User: The target is a cyclase/dehydrase from Myxococcota.

Target sequence: MAHVSVDKDTTLPAQAVIGALTDFTERRVELWPNIDRKYYKVHDVAQTSAEVTEGSRGVWERTRYDWSEAGKVRIQVQDSNAFRPGSWWLYTVQPRPEGGSHVHLEFQRRAQNVKGLLLSGLLTLAGRRIFGDFLAETLRRLERRGQVGAQEAAPRHAPSS

Starting minibinder: SEEDREELEDYLFLREQVRAAFDRVLDRLRHRDPPAYAAALRLKGLYMRVFNRIIAYYRRRLA

Model: All the structures and binding changes discussed here are computed predictions, not experimental observations.

User: The first step is R24M. In the binder's first helix, Arg24 only grazes target Asp133. What happens?

Model: The edit ranks better and enters the working design. Met24 rests against target Arg129, and a neutral side chain may suit that positive neighbor in this pose. Elsewhere, binder Tyr11 gains contact with target Leu118, while binder Leu14 and Phe22 lose some contacts, so the cause may not be local.

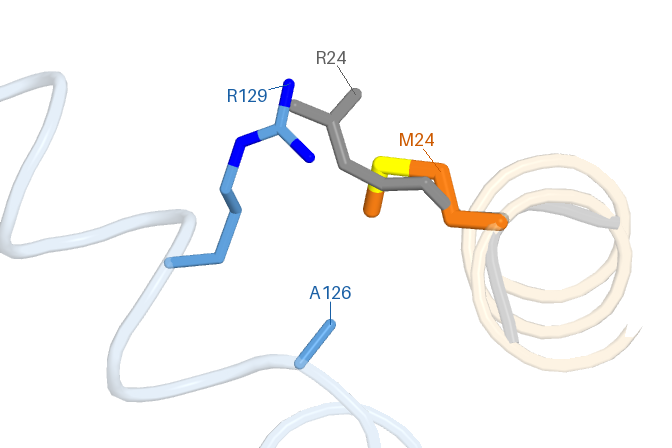
R24M near target Ala126 and Arg129, with the old side chain gray, the new one orange and target residues blue. Here and below, any dashes link polar atoms that lie close in one sampled model; the description keeps to bonds found in a majority of the models.

User: What about E7L? Glu7, in the first helix, forms a salt bridge with target Lys115.

Model: It is predicted to bind far worse, so Glu7 stays. No reliable pose emerges. Leucine cannot pair with lysine's charge, which suggests the bridge helps position the binder.

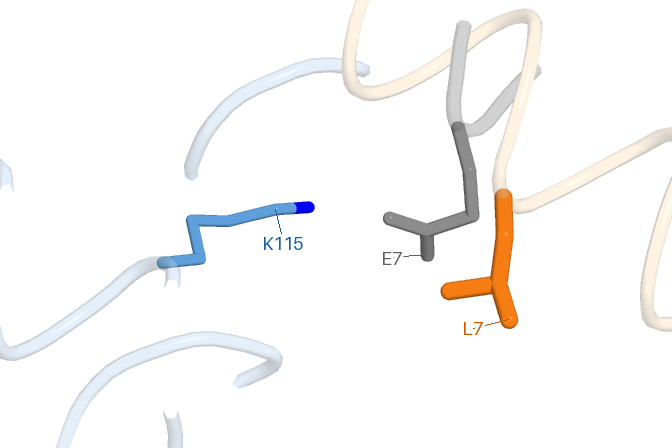
E7L beside target Lys115.

User: Further along that helix, Leu14 lies against target Leu118 and Leu119. How does L14K fare?

Model: The calculation strongly disfavors it, and Leu14 is kept. The binder's placement becomes uncertain, probably because a charged group fits poorly among the leucines of this target helix.

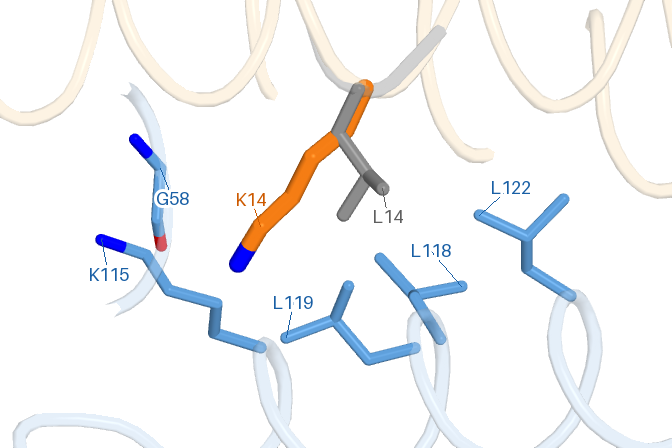
L14K with target Gly58, Lys115, Leu118, Leu119 and Leu122.

User: Next is F22Y, where the first helix's Phe22 contacts target Leu125.

Model: The ranking hardly moves, and the edit is not adopted. Tyr22 meets the same leucine, so the added hydroxyl seems to make little difference.

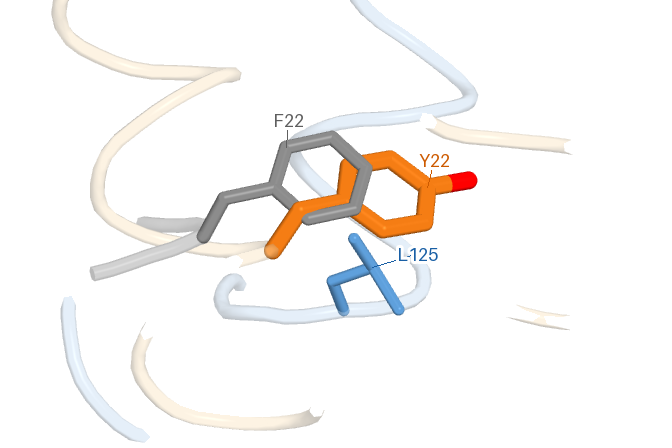
F22Y next to target Leu125.

User: Phe13, also in the first helix, leans on Arg57 in a target loop. What does F13I do?

Model: Predicted binding is about the same, and Phe13 remains. Ile13 has no consistent partner, while binder Glu6 picks up contact with Arg57. The ring appears dispensable.

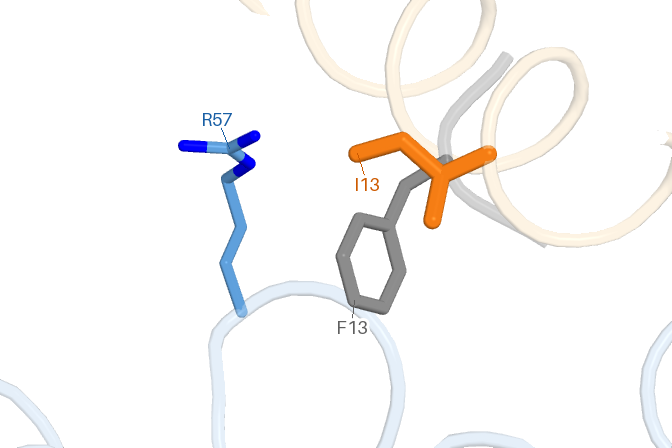
F13I near target Arg57.

User: And D10N? In the first helix, Asp10 sits against target Gly58 and forms a salt bridge with target Lys115.

Model: This is predicted to weaken binding and is dropped. Asn10 only brushes target Arg57, Gly58, Asn81 and Lys115. It likely gives up the charge pairing without adding useful packing.

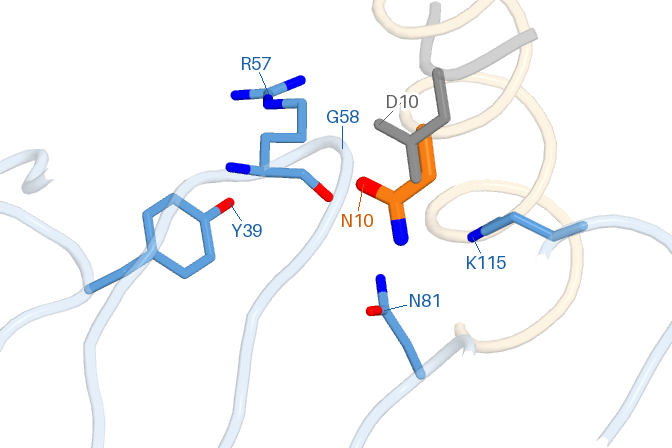
D10N among target Tyr39, Arg57, Gly58, Asn81 and Lys115.

User: In the binder's second helix, Tyr47 packs against target Leu118. What comes of Y47T?

Model: It ranks about level, so the working design is unchanged. Thr47 scarcely reaches Leu118, which suggests a large ring is not essential here.

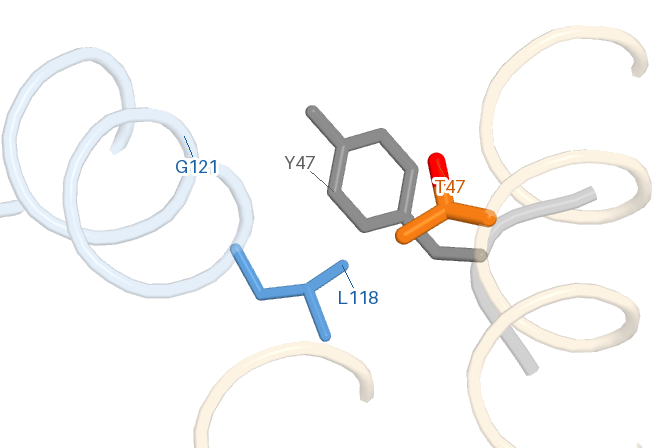
Y47T near target Leu118 and Gly121.

User: What if the same Tyr47, on that leucine, takes the edit Y47D?

Model: That ranks worse and is set aside. Asp47 does contact target Leu118, while binder Tyr11 loses it. Since threonine is tolerated, the likely problem is a charge beside a hydrophobic surface.

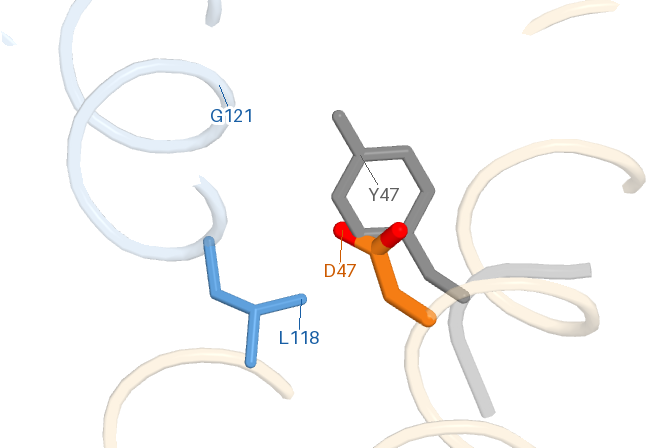
Y47D near target Leu118 and Gly121.

User: E7K reverses the charge of Glu7, the partner of target Lys115. What is predicted?

Model: The edit is predicted to destabilize the complex, so Glu7 is retained. Lys7 finds no lasting contact, and the binder shifts. Loss of the bridge is a plausible cause, though the contacts don't explain why lysine costs less than leucine.

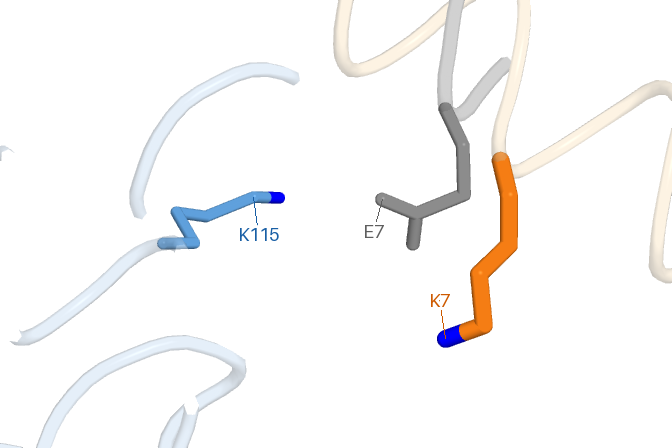
E7K beside target Lys115.

User: How about E9D? Glu9, in the first helix, just skims target Arg57.

Model: The calculation is essentially indifferent, and Glu9 stays. The shorter Asp9 makes no stable contact, but there was apparently little to lose.

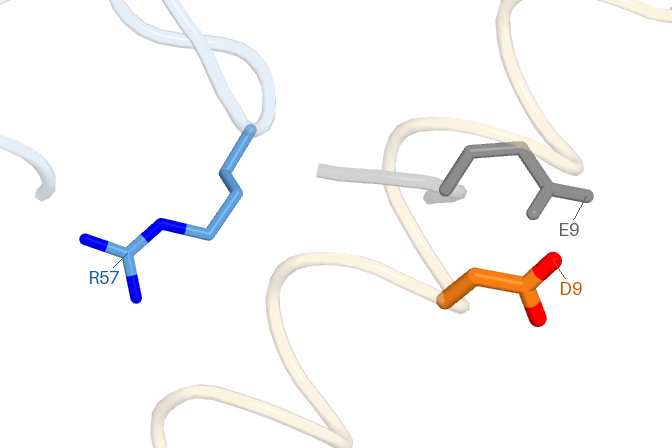
E9D near target Arg57.

User: L14A trims the side chain that rests on target Leu118 and Leu119. How does it rank?

Model: Far worse, and it is not carried forward. No dependable pose is found. Together with the lysine result, this suggests position 14 needs bulk as well as nonpolar character.

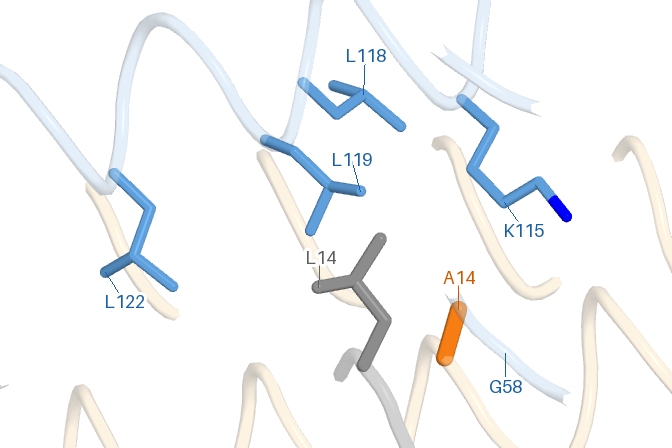
L14A with target Gly58, Lys115, Leu118, Leu119 and Leu122.

User: The next step, E7D, shortens Glu7, which bridges to target Lys115, but keeps its charge.

Model: It is predicted to weaken binding greatly and is discarded. Asp7 holds no regular contact with the target. Charge alone seems insufficient in this design, where the bridge may need glutamate's extra reach.

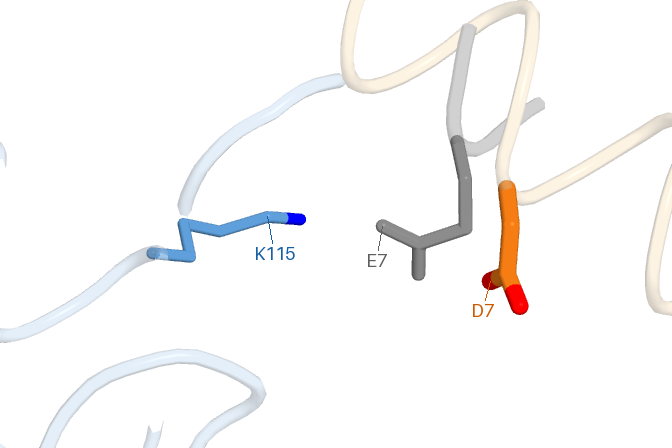
E7D beside target Lys115.

User: What about D10F, replacing the aspartate that touches target Gly58 and pairs with target Lys115?

Model: It is predicted to bind far better and joins Met24 in the working design. Phe10 nestles against target Val59, Lys115 and Leu119, between a loop and a helix. Covering those hydrophobic side chains, and probably the lysine's carbon stem, appears to outweigh the lost salt bridge.

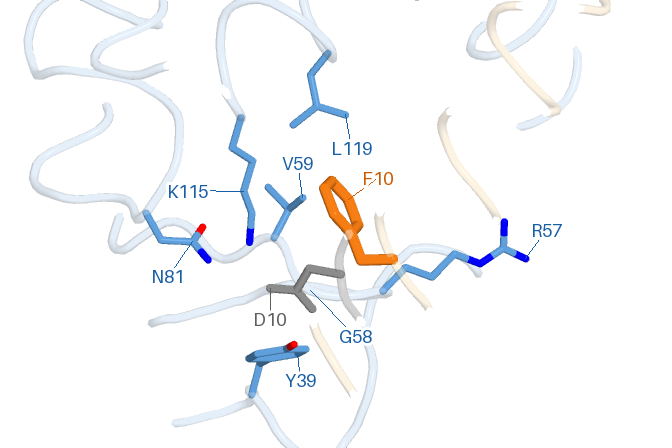
D10F among target Tyr39, Arg57, Gly58, Val59, Asn81, Lys115 and Leu119.

User: M24R restores the original arginine where Met24 lies on target Arg129. What happens now?

Model: The calculation favors it, so the working design takes Arg24 back. It packs against Arg129 despite their like charges. Binder Glu6 gains a hydrogen bond to target Tyr39, binder Phe10 adds target Gly58, and binder Phe13 leaves target Arg57. The local contacts don't explain this reversal of the first step, but the binder may sit differently with Phe10 present.

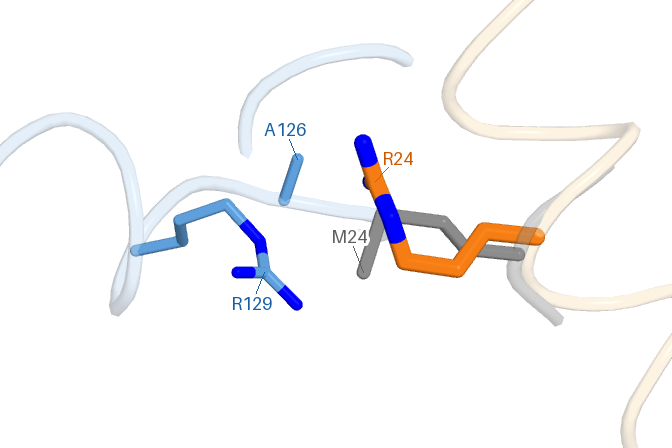
M24R near target Ala126 and Arg129.

User: Glu7 now forms salt bridges with both target Arg57 and Lys115. How does E7D do in this setting?

Model: There is little predicted change, and Glu7 is kept. Asp7 retains the bridge to Arg57 but not to Lys115, and a few nearby contacts lapse. The remaining bridge and the anchoring by Phe10 may cushion an edit that was very costly earlier.

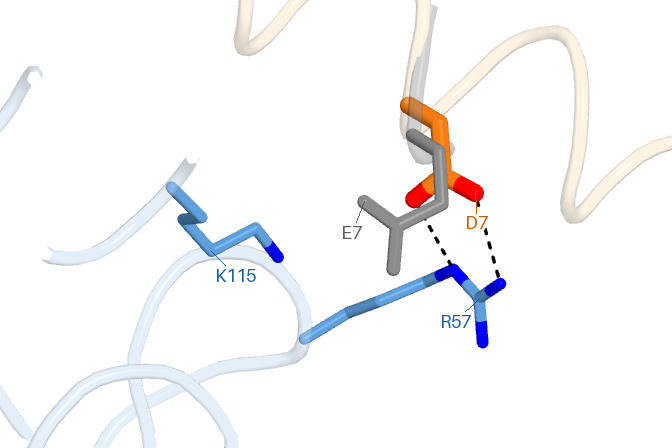
E7D with target Arg57 and Lys115.

User: Val25, in the first helix, has only glancing contact with target Leu125. What does V25T do?

Model: It ranks much the same and is not taken up. Thr25 touches Leu125 just as lightly, so a hydroxyl at this fringe position probably matters little.

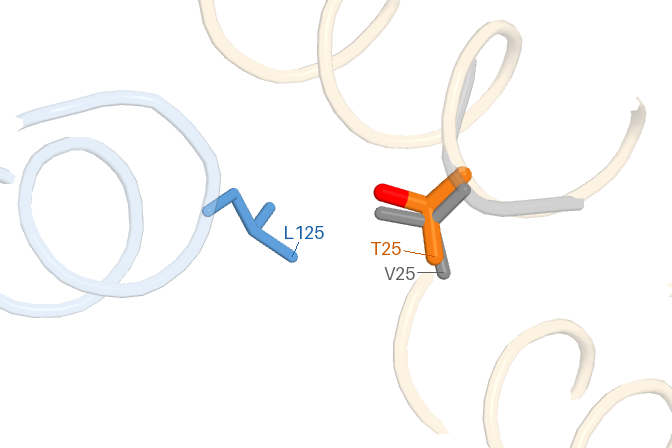
V25T near target Leu125.

User: And L14A, now that Leu14 contacts target Leu118, Leu119 and Leu122?

Model: The variant is predicted to bind worse, so Leu14 stays. Ala14 makes no sustained contact, and binder Glu6 and Phe10 lose their contacts with target Tyr39 and Gly58, respectively. The penalty is smaller than before, perhaps thanks to Phe10, but alanine still seems too small for this patch.

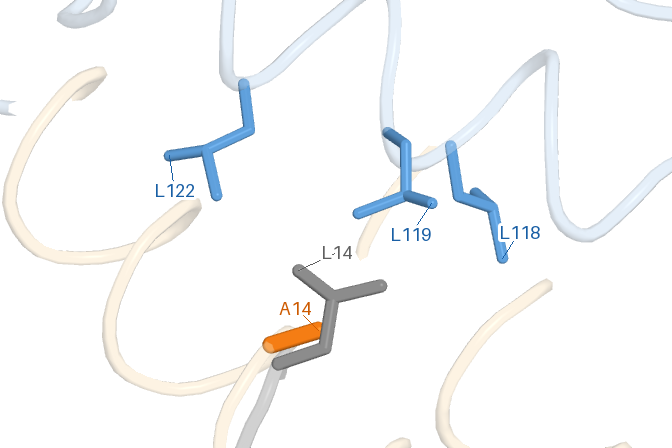
L14A with target Leu118, Leu119 and Leu122.

User: R24D puts a negative charge where Arg24 presses against target Arg129. What is the result?

Model: The ranking is essentially unchanged, and Arg24 remains. Asp24 only just reaches Arg129 and forms no salt bridge. No simple charge rule accounts for the results at this position.

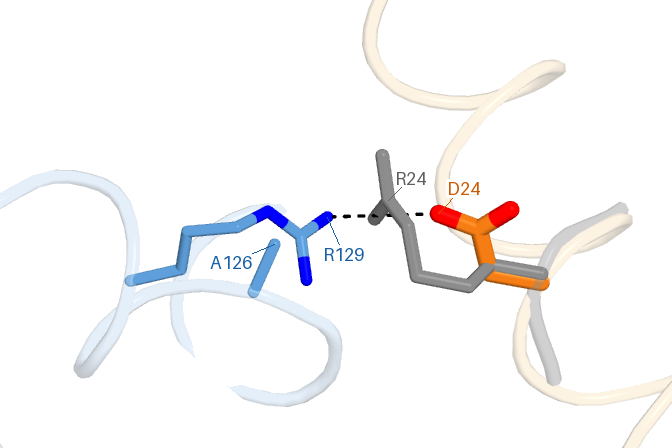
R24D near target Ala126 and Arg129.

User: How does F10E fare? Phe10 currently packs against target Gly58, Val59, Lys115 and Leu119.

Model: It is predicted to destabilize the complex severely, so Phe10 is retained. Glu10 forms a salt bridge with target Lys115, hydrogen bonds to target Asn81 and touches target Arg57. However, the pose moves, binder Tyr11 loses target Leu118, and binder Leu14 loses target Leu118 and Leu122. The polar contacts apparently cannot replace the hydrophobic packing.

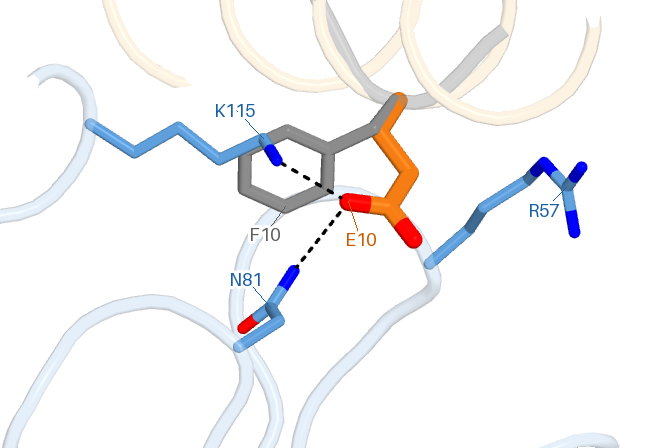
F10E with target Arg57, Asn81 and Lys115.

User: Which design is best overall?

Model: The working design with Phe10 and the restored Arg24. It differs from the start only by D10F, ranks far better and has a confidently predicted interface.

Final sequence: SEEDREELEFYLFLREQVRAAFDRVLDRLRHRDPPAYAAALRLKGLYMRVFNRIIAYYRRRLA

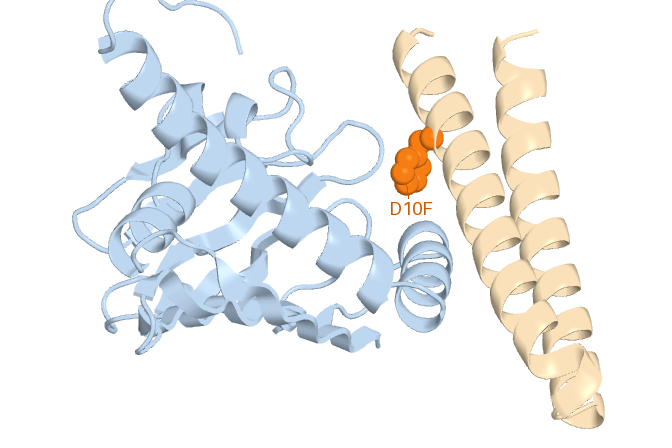
The whole final complex, with the target pale blue, the binder pale orange and the side chain changed by D10F as orange spheres.

User: What does this target want from a binder?

Model: The predictions favor hydrophobic coverage of the target helix and its neighboring loop. At binder position 10, they favor phenylalanine, which meets target Gly58, Val59, Lys115 and Leu119. At position 14, they favor a bulky nonpolar residue such as leucine against target Leu118, Leu119 and Leu122. Binder Tyr11, Val18, Val50 and Phe51 extend this packing, though none is edited here.

At position 7, the predictions favor an acid that reaches target Arg57 and Lys115. Glutamate is the safer choice, since aspartate is tolerated only in the later design containing Phe10. Positions 9, 13, 22 and 25 accept the modest edits tried, position 47 accepts threonine, and the preference at position 24 depends on context.

The calculation disfavors giving up the ring at position 10 for an acid, shrinking or charging position 14, removing the negative charge at position 7, and placing aspartate at position 47 against the target's hydrophobic face.